The binder covered a largely helical face of its target, a four helix bundle protein, where a patch of hydrophobic side chains lay among acidic and basic ones. The binder was a nanobody (VHH) that reached this face with all three CDR loops and part of its framework. All structures and outcomes described here were computed, and none was confirmed by experiment.

Target sequence, possibly one domain of the protein: MERNSLNSLGVYRKSLALRDMSEAVAAYFAQNREILSLRKIDSFRDDISKSLLADADLITKEVEQAALSNCHSSRMRSLSYVNIMTRNILAYCNGLERDGVKEKEYLNLLRREIRIFRVSFKKWRKSLINKND

Starting nanobody: EVQLVESGGGLVKPGGSLRLSCAASGFTISSYNMAWFRQAPGKEREFVSAILWSGSIFYARSVKGRFTISRDNAKNSLYLQMNSLRAEDTAVYYCAASAPDDSGFMYSSPQYWGQGTLVTVSS

Predicted starting complex, target first:
């Protein structure tokens, strides 16, 4: 796939939406927590926020890699990483909720973006596995 | 060339309202993550509100329920309606933008900034 066609790829656009939502959620919970407490002690929420941001960013990069790759094995490896990181983002949402965050509406927005992305990704992954048969 | 031009700042009494505007050029605002930040004298710049390219909206805890972010795609403009203003809302307010492929716009620097507009809340 050509790079200039990447922005028309539905799964790629949804990975950008998922990443942007993930960054907003991470910034909201880390920033507000640190400002309010005036302490550098709540490392759990900061750790989750950093992991959420990192994994969401990597999802977009691995989707891009899989779409642009000329190598089948490299493409399949990237698709596997996307699955793992998508599951991790859901676990981060659950972890924040278990830690007692009150603004669950932002977690639910992120869960919605995860669902939208997963539906698109599964269809696209299937189309790539069946390619060249 | 990307440009962001804020307007609507001024002096207002506590409990009052102001509406900030940000005219964008060089890109289509509905395709970008748009945000308002503010910086009070002697303080670090802080996030106020964002409207993501997906349409999702976020607010900082300190302004949630009092401020409303919106955009007008036909005018390519971003707005911040500020109600129930308090002295602690006094700051220079900045319009900011990042393309969807630019990460970390709420943590690190957004890609583009306006020059800012001063809001003073004082009796």
């Amino acid at each position: 796939m050509e790079r200039n066609s990447l922005n028309s790829l539905g799964v790629y656009r949804k990975s950008l939406a998922l990443r942007d939502m993930s960054e907003a959620v991470a910034a909201y919970f880390a920033q507000n927590r640190e400002i309010l407490s005036l302490r550098k002690i709540d490392s759990f929420r900061d750790d989750i926020s950093k992991s959420l941001l990192a994994d969401a960013d990597l999802i977009t990069k691995e989707v891009e890699q899989a779409a642009l790759s000329n190598c089948h094995s490299s493409r399949m490896r990237s698709l596997s990483y996307v699955n793992i990181m998508t599951r991790n983002i859901l676990a981060y949402c659950n972890g924040l909720e278990r830690d007692g965050v009150k603004e669950k509406e932002y977690l639910n927005l992120l869960r919605r973006e995860i669902r939208i992305f997963r539906v698109s990704f599964k269809k696209w992954r299937k189309s790539l596995i069946n390619k060249n048969d | 060339e990307v440009q962001l031009v804020e307007s609507g700042g001024g002096l207002v009494k506590p409990g009052g309202s102001l509406r900030l505007s940000c005219a964008a050029s060089g890109f289509t605002i509905s395709s970008y993550n748009m945000a308002w930040f503010r910086q009070a004298p002697g303080k670090e710049r802080e996030f106020v509100s964002a409207i993501l390219w997906s349409g999702s909206i976020f607010y900082a805890r300190s302004v949630k329920g009092r401020f409303t972010i919106s955009r007008d795609n036909a005018k390519n403009s971003l707005y911040l309606q500020m109600n129930s203003l308090r002295a602690e809302d006094t700051a220079v307010y900045y319009c900011a933008a990042s393309a969807p492929d630019d990460s970390g716009f709420m943590y690190s620097s957004p890609q583009y900034w306006g020059q800012g507009t001063l809001v003073t809340v004082s009796s």

Residues are numbered sequentially along each chain, not by an antibody scheme. At the start, the binder's CDR2 lay across the target from Arg13 to Val25 and reached target Tyr106. CDR1 hydrogen-bonded to target Asp20, while CDR3 ran along target Arg19 to Ala27.

## Mutant 1: position 107

The first change was tyrosine 107 to leucine in CDR3. The tyrosine had rested against target Ala26, Ala27 and Leu53, hydrogen-bonding to the backbone of both alanines.

The mutant ranked higher and became the current lead. The leucine lay against target Glu23 and Leu36, and both it and binder Ser108 made backbone hydrogen bonds to Glu23. The smaller side chain probably let the loop settle into a better position.

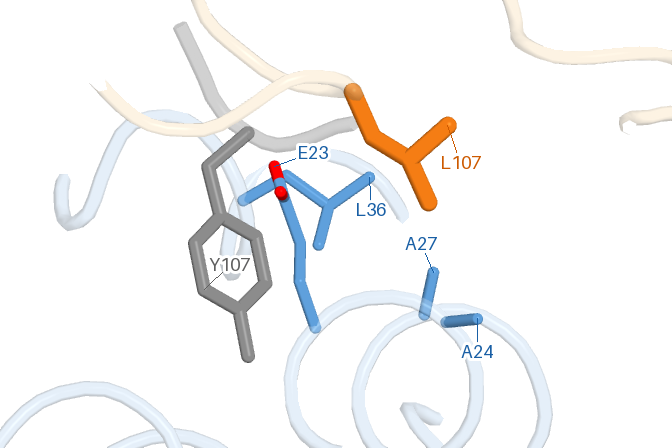
Tyrosine 107 (gray) to leucine (orange), with the old binder overlaid on the new pose and target Glu23, Ala27 and Leu36 in blue. Each close-up shows one of several predicted models, with close polar atoms joined by dashes; the text counts only contacts that most of the models share.

## Mutant 2: positions 100, 101 and 107

This mutant combined proline 100 to serine, aspartate 101 to arginine and leucine 107 to tryptophan. On the target, the proline had grazed Leu16, Arg19 and Asp20, the aspartate had made a backbone hydrogen bond to Arg19, and the leucine had met Glu23 and Leu36.

It was expected to be a weaker binder and was dropped. The serine bonded to target Arg19 and Asp20, and the tryptophan covered Ala27 and Leu36, but binder Ser108 lost its contacts. The large ring may have displaced that neighbour, although no change was isolated.

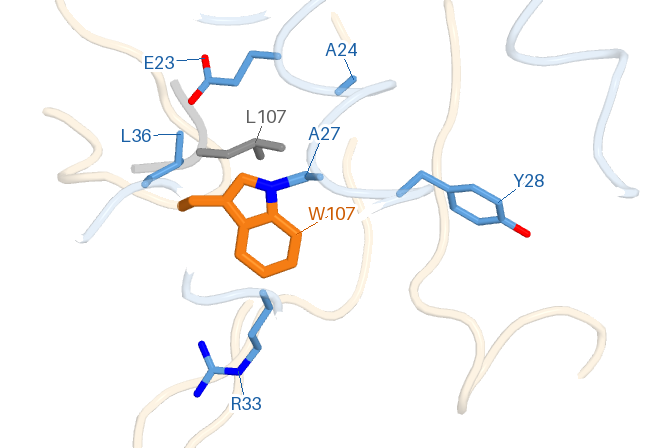
Leucine 107 to tryptophan, near target Glu23, Ala27 and Leu36.

## Mutant 3: positions 107 and 108

Leucine 107 to glutamate came with serine 108 to isoleucine. Both old residues had touched target Leu36 and made backbone hydrogen bonds to Glu23.

The pair ranked far below the current lead. No reliable pose emerged, so repulsion between the new glutamate and target Glu23, or crowding by the isoleucine, remained conjecture.

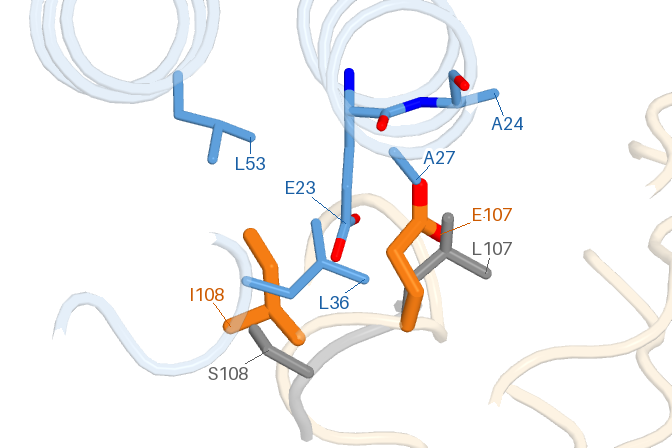
Leucine 107 to glutamate and serine 108 to isoleucine, overlaid on the earlier pose beside target Glu23 and Leu36.

## Mutant 4: positions 59 and 105

The changes were tyrosine 59 to tryptophan in CDR2 and phenylalanine 105 to arginine in CDR3. The tyrosine had only brushed target Tyr28 and Tyr106, while the phenylalanine had lain against Arg19, Glu23, Leu53 and Asp57.

A stronger binder was expected, and both changes were carried forward. In a shifted pose, the tryptophan met target Tyr106 and Leu109, and the arginine formed salt bridges with target Glu23 and Asp57 despite the nearby positive charge of Arg19. Either the added packing or the charge pairing could have helped.

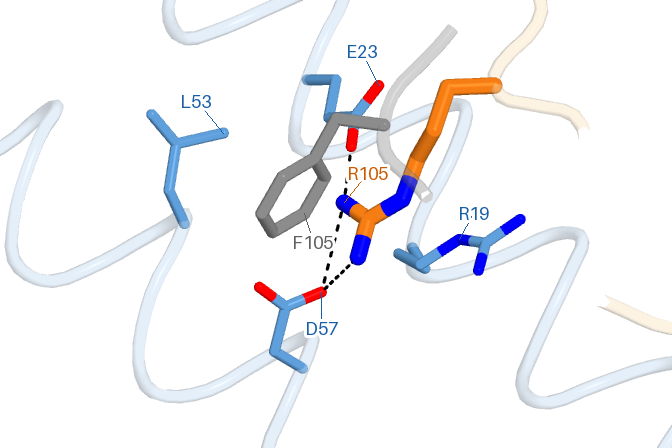
Phenylalanine 105 to arginine, among target Arg19, Glu23, Leu53 and Asp57.

## Mutant 5: position 101

Aspartate 101 to glutamate lengthened a CDR3 side chain that now touched target Asn7.

This version ranked higher and took over as the current lead. The glutamate still touched Asn7, and binder Arg105 added packing against target Glu23. These small differences did not clearly explain the gain.

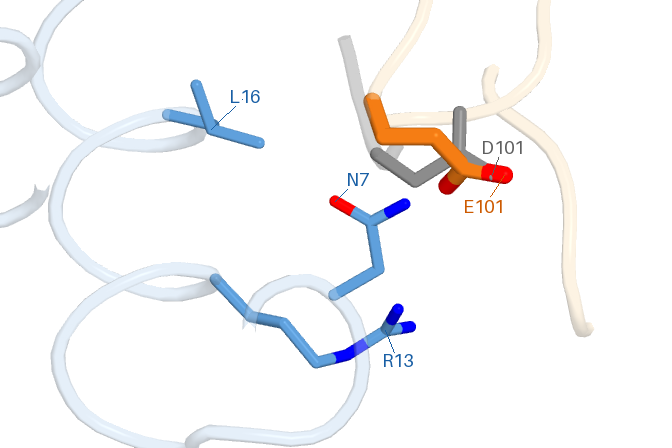
Aspartate 101 to glutamate, with target Asn7, Arg13 and Leu16.

## Mutant 6: positions 52 and 107

Leucine 52 to isoleucine in CDR2 was paired with leucine 107 to isoleucine. The first leucine had contacted target Ala17 and Asp20, the second Glu23 and Ala24.

The mutant ranked lower, so both leucines stayed. Binder Ile107 touched more of the target, but Ile52 kept only target Ala17, and binder Arg105 lost its salt bridge to Glu23. Branching nearer the backbone may have fitted poorly at either site.

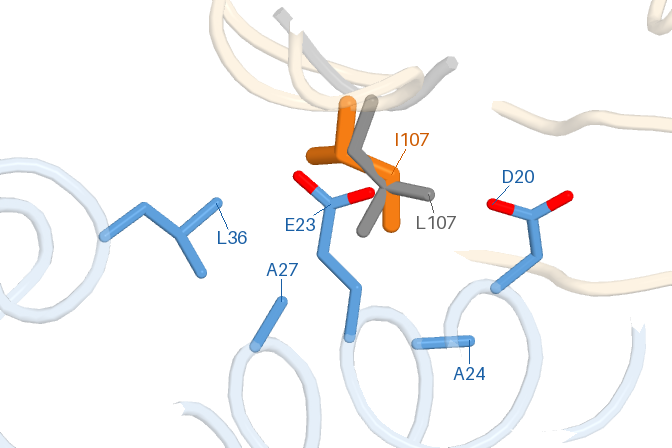
Leucine 107 to isoleucine, beside target Glu23, Ala24, Ala27 and Leu36.

## Mutant 7: positions 100 and 106

Proline 100 to phenylalanine and methionine 106 to lysine altered two lightly engaged CDR3 residues. The proline had skimmed target Arg13, Leu16 and Arg19, and the methionine Asp20.

This was expected to be a much weaker binder than the current lead. The ring settled against target Arg13 and Leu16 and the lysine hardly reached Glu23, while binder Leu52, Phe58 and Trp59 each lost a contact. The changes in CDR3 appeared to unsettle CDR2.

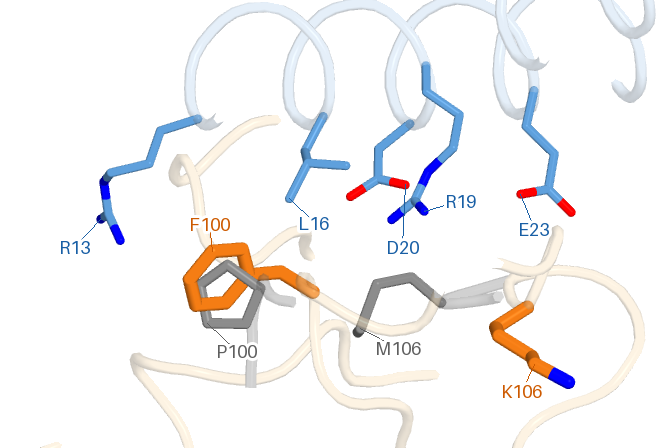
Proline 100 to phenylalanine and methionine 106 to lysine, with target Arg13, Leu16, Arg19 and Glu23.

## Mutant 8: position 100

Proline 100 to tyrosine was made alone, at the same loose contact with target Arg13, Leu16 and Arg19.

It ranked far lower and was not kept. The tyrosine hydrogen-bonded to target Arg13 and lay on Leu16, yet the same three CDR2 contacts disappeared. That repetition suggested that an aromatic ring here gained local contacts at the expense of the neighbouring loop.

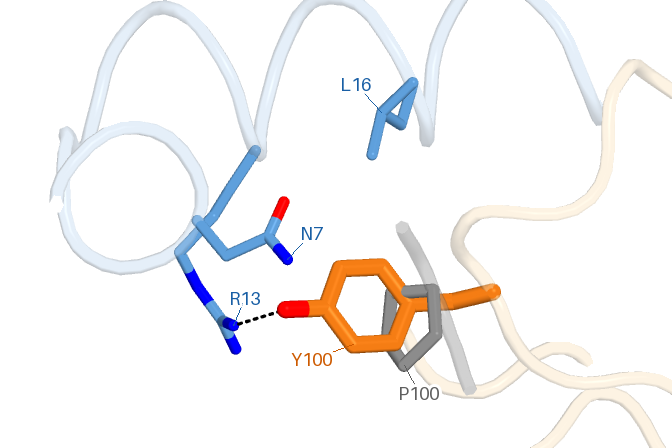
Proline 100 to tyrosine, near target Asn7, Arg13 and Leu16.

## Mutant 9: position 53

Tryptophan 53 to aspartate replaced a CDR2 ring that had leaned on target Arg13.

The prediction was for a much weaker binder, and the current lead stood. The aspartate formed a salt bridge with Arg13, but binder Leu52, Trp59 and Arg105 all lost some packing. A charge pair was apparently a poor substitute for the broad surface of the ring.

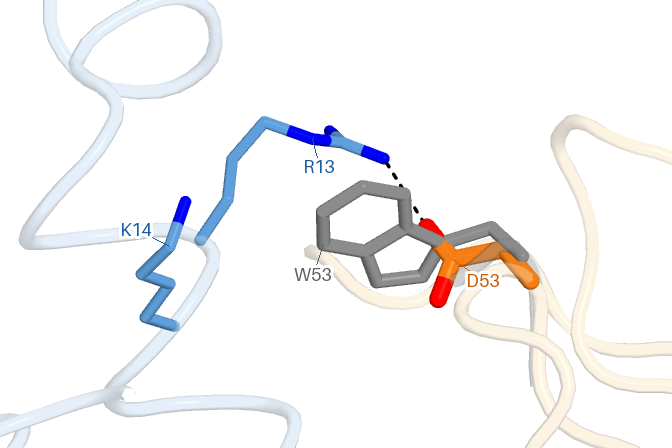
Tryptophan 53 to aspartate, beside target Arg13 and Lys14.

## Mutant 10: positions 57, 59 and 105

Isoleucine 57 to threonine came with tryptophan 59 to tyrosine and arginine 105 to glycine. On the target, the isoleucine had grazed Met21 and Leu109, the tryptophan had covered Glu105, Tyr106 and Leu109, and the arginine had paired with Glu23 and Asp57 while lying close to Arg19.

The combination ranked higher and became the current lead. The threonine and glycine made little contact, and the restored tyrosine kept the backbone hydrogen bond to target Tyr106. Binder Trp53 gained target Leu16 and Ala17, and binder Leu52 moved from Ala17 to Met21. Better seating of CDR2 may have outweighed the lost salt bridges, though no single change could be credited.

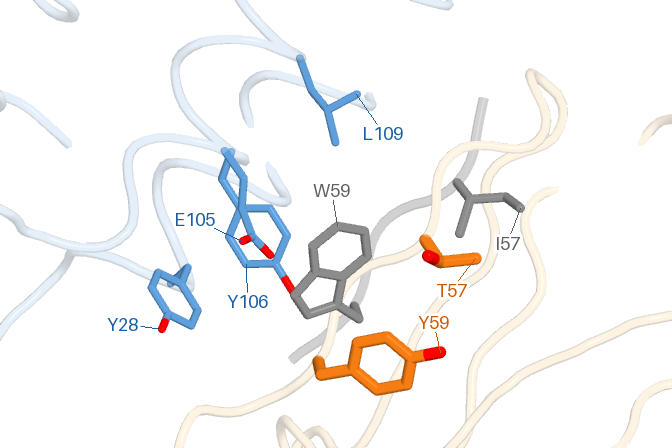
Tryptophan 59 to tyrosine and isoleucine 57 to threonine, with target Tyr28, Glu105, Tyr106 and Leu109.

## Mutant 11: positions 58, 101 and 106

This mutant carried phenylalanine 58 to leucine, glutamate 101 to arginine and methionine 106 to phenylalanine. The old ring had covered target Met21, Ala24, Val25 and Tyr106. The glutamate had touched target Asn7 and paired with Arg13, and the methionine had engaged Asp20, Glu23 and Ala24.

It ranked far below the current lead. The leucine kept only target Ala24 and Tyr106, the arginine lay against Tyr12 and Leu16, and the new phenylalanine touched just Glu23. Both thinner packing and the lost salt bridge were plausible causes.

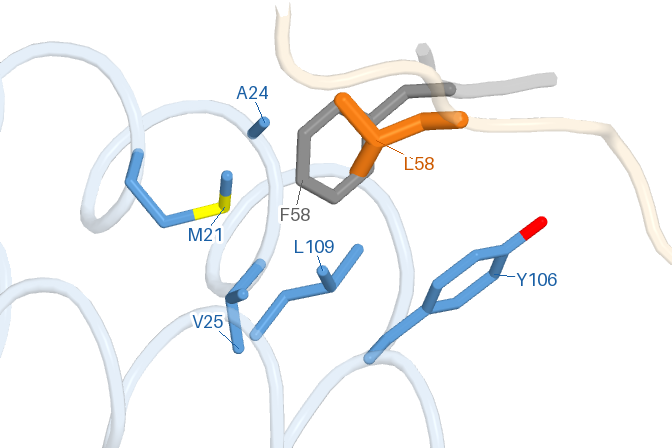
Phenylalanine 58 to leucine, over target Met21, Ala24, Val25 and Tyr106.

## Mutant 12: position 33

Asparagine 33 to valine changed the CDR1 residue that had hydrogen-bonded to target Asp20.

The mutant was expected to be a far weaker binder and was set aside. Valine, whose side chain cannot donate a hydrogen bond, scarcely met Asp20. Depriving that carboxylate of a partner probably cost more than new polar contacts elsewhere returned.

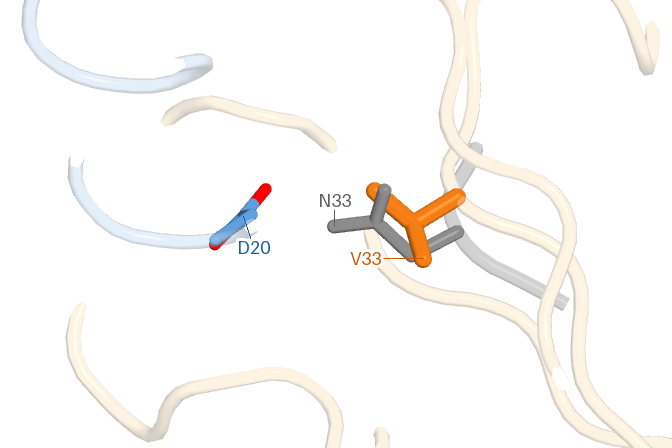
Asparagine 33 to valine, facing target Asp20.

## Mutant 13: positions 53, 101 and 105

Tryptophan 53 to methionine was joined by glutamate 101 to valine and glycine 105 to asparagine. The tryptophan had spanned target Arg13, Leu16 and Ala17 and hydrogen-bonded to Asp20. The glutamate had engaged target Asn7 and Arg13, while the glycine had hardly reached Glu23.

Together they ranked far lower, and none was kept. The methionine found no stable contact, the valine touched target Leu16, and the asparagine added almost nothing. Losing both partners of target Arg13 was a likely cause, though the changes were not separated.

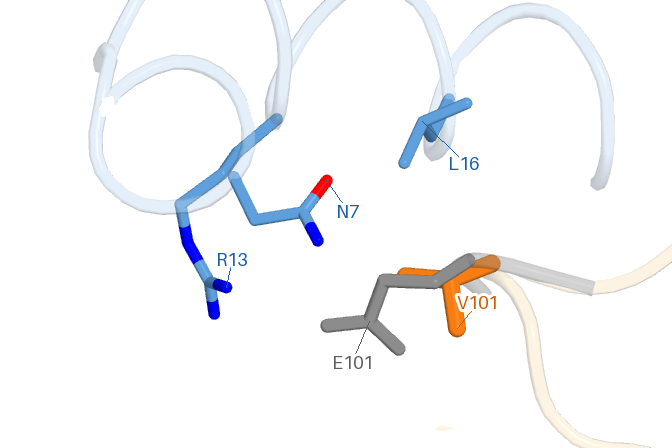
Glutamate 101 to valine, near target Asn7, Arg13 and Leu16.

## Mutant 14: positions 53 and 58

Tryptophan 53 to histidine and phenylalanine 58 to methionine replaced the CDR2 rings that lay on the target around Ala17 and Ala24, respectively.

A much weaker binder was expected, leaving the current lead unchanged. The histidine only grazed target Ala17, and the methionine kept Ala24, Val25 and Tyr106 but lost Met21. The replacements seemed too small to cover the same surface.

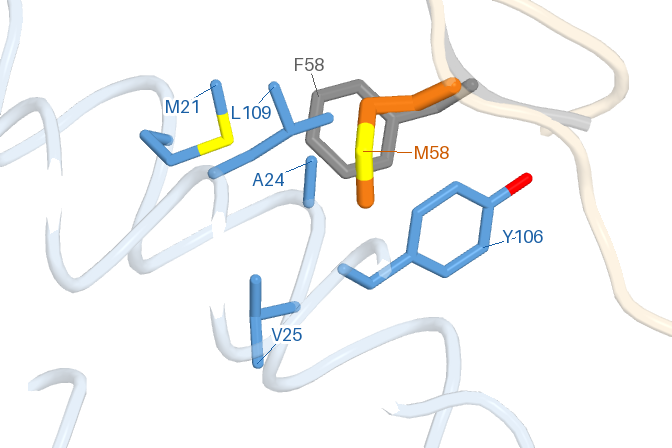
Phenylalanine 58 to methionine, with target Met21, Ala24, Val25 and Tyr106.

## Mutant 15: positions 52 and 102

Leucine 52 to arginine came with aspartate 102 to arginine. The leucine had rested on target Met21, and the aspartate had brushed Arg19.

The pair ranked far lower and was dropped. Binder Arg52 kept Met21 and reached target Glu113 for a salt bridge, and binder Arg102 made a backbone hydrogen bond to Arg19. However, the pose shifted, binder Asn33 lost target Asp20, and binder Trp53 lost Arg13 and Leu16, which probably outweighed those gains.

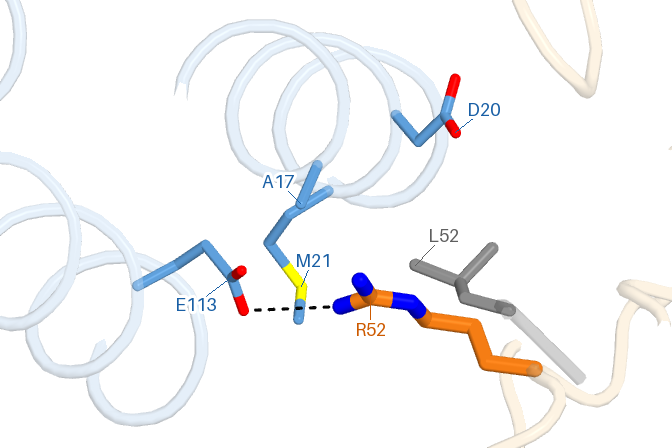
Leucine 52 to arginine, among target Ala17, Asp20, Met21 and Glu113.

## Mutant 16: position 52

Leucine 52 to arginine was then made alone, at the contact with target Met21.

It too ranked far below the current lead, so this change was damaging by itself. The binder could not be placed with confidence. A long, charged side chain presumably fitted badly at this hydrophobic spot.

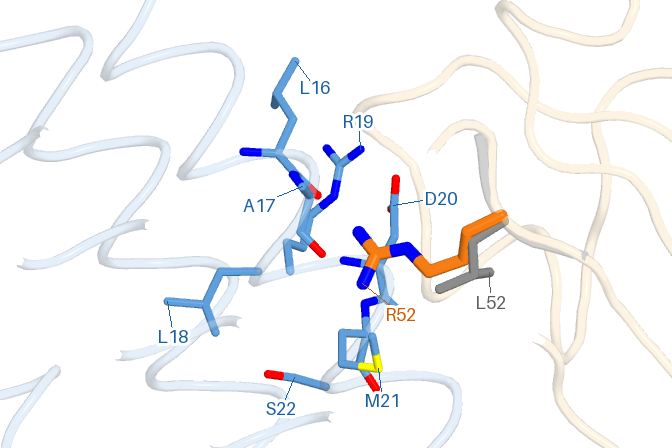
Leucine 52 to arginine, overlaid on the earlier pose near target Ala17, Asp20 and Met21.

## Mutant 17: position 108

Serine 108 to aspartate altered a CDR3 residue that had touched target Leu36 and made a backbone hydrogen bond to Glu23.

With a much weaker binder expected, the serine stayed. There was no dependable pose to inspect, but repulsion from target Glu23 would fit both this result and that of mutant 3, which put an acid next door.

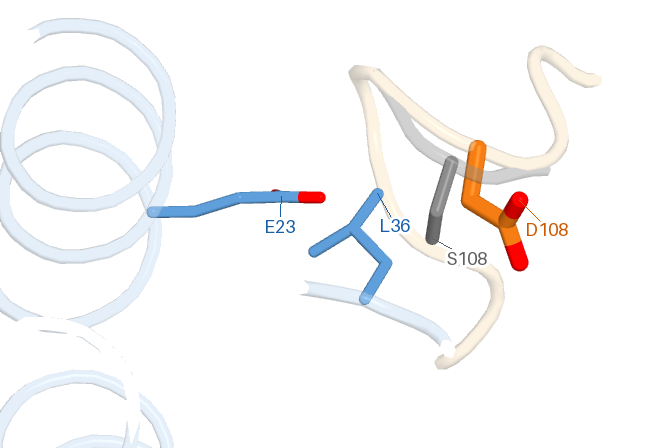
Serine 108 to aspartate, with target Glu23 and Leu36.

## Mutant 18: position 58

Phenylalanine 58 to leucine, now on its own, replaced the ring covering target Met21, Ala24, Val25 and Tyr106.

The mutant ranked far lower and was not kept. The leucine retained three of those partners but missed Val25. Hydrophobic character alone was apparently insufficient without the ring's reach and flat shape.

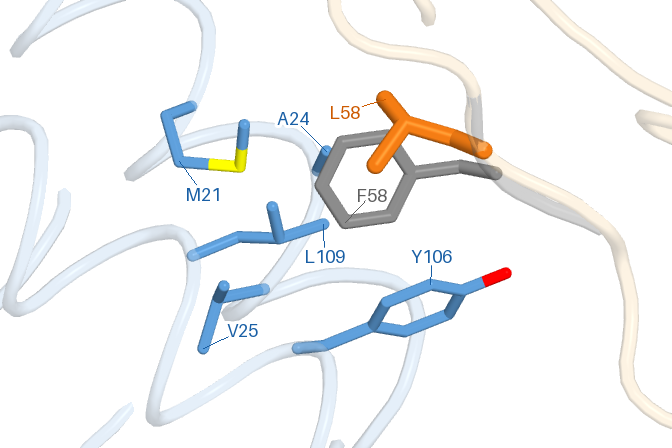
Phenylalanine 58 to leucine, against target Met21, Ala24, Val25 and Tyr106.

## What the predictions favored

The best design was mutant 10, which ranked far above the start and had a confidently predicted interface. Its net changes were isoleucine 57 to threonine, aspartate 101 to glutamate, phenylalanine 105 to glycine and tyrosine 107 to leucine.

Final nanobody: EVQLVESGGGLVKPGGSLRLSCAASGFTISSYNMAWFRQAPGKEREFVSAILWSGSTFYARSVKGRFTISRDNAKNSLYLQMNSLRAEDTAVYYCAASAPEDSGGMLSSPQYWGQGTLVTVSS

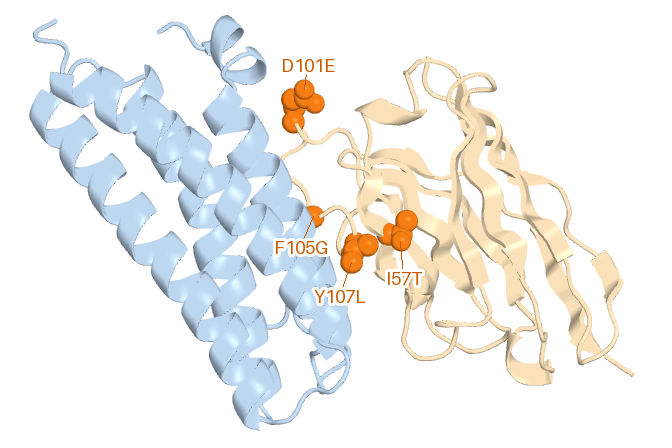
The final complex, with the target in pale blue, the binder in pale orange and side chains that differ from the start as orange spheres.

The predictions favored a hydrophobic CDR2 with two large rings: binder Trp53 over target Arg13, Leu16 and Ala17, and binder Phe58 over Met21, Ala24, Val25 and Tyr106. Binder Leu52 completed that surface against target Met21. Target Asp20 appeared to need hydrogen-bond donors, supplied by binder Asn33 and Trp53. Framework Arg61 and Lys64 paired with target Glu103 and Glu105 but were never varied.

In CDR3, the preference was for a compact proline at 100, glutamate at 101 near target Arg13, and leucine at 107. Binder Met106, Leu107 and Ser108 all made backbone hydrogen bonds to target Glu23, while position 105 could do without a side chain.

The predictions argued against smaller replacements for the binder's rings at 53 and 58, arginine at 52, a nonpolar residue at 33, aromatics at 100 and acids at 108 or, less certainly, 107. New salt bridges did not rescue mutants that gave up the Trp53 ring or the Asn33 hydrogen bond.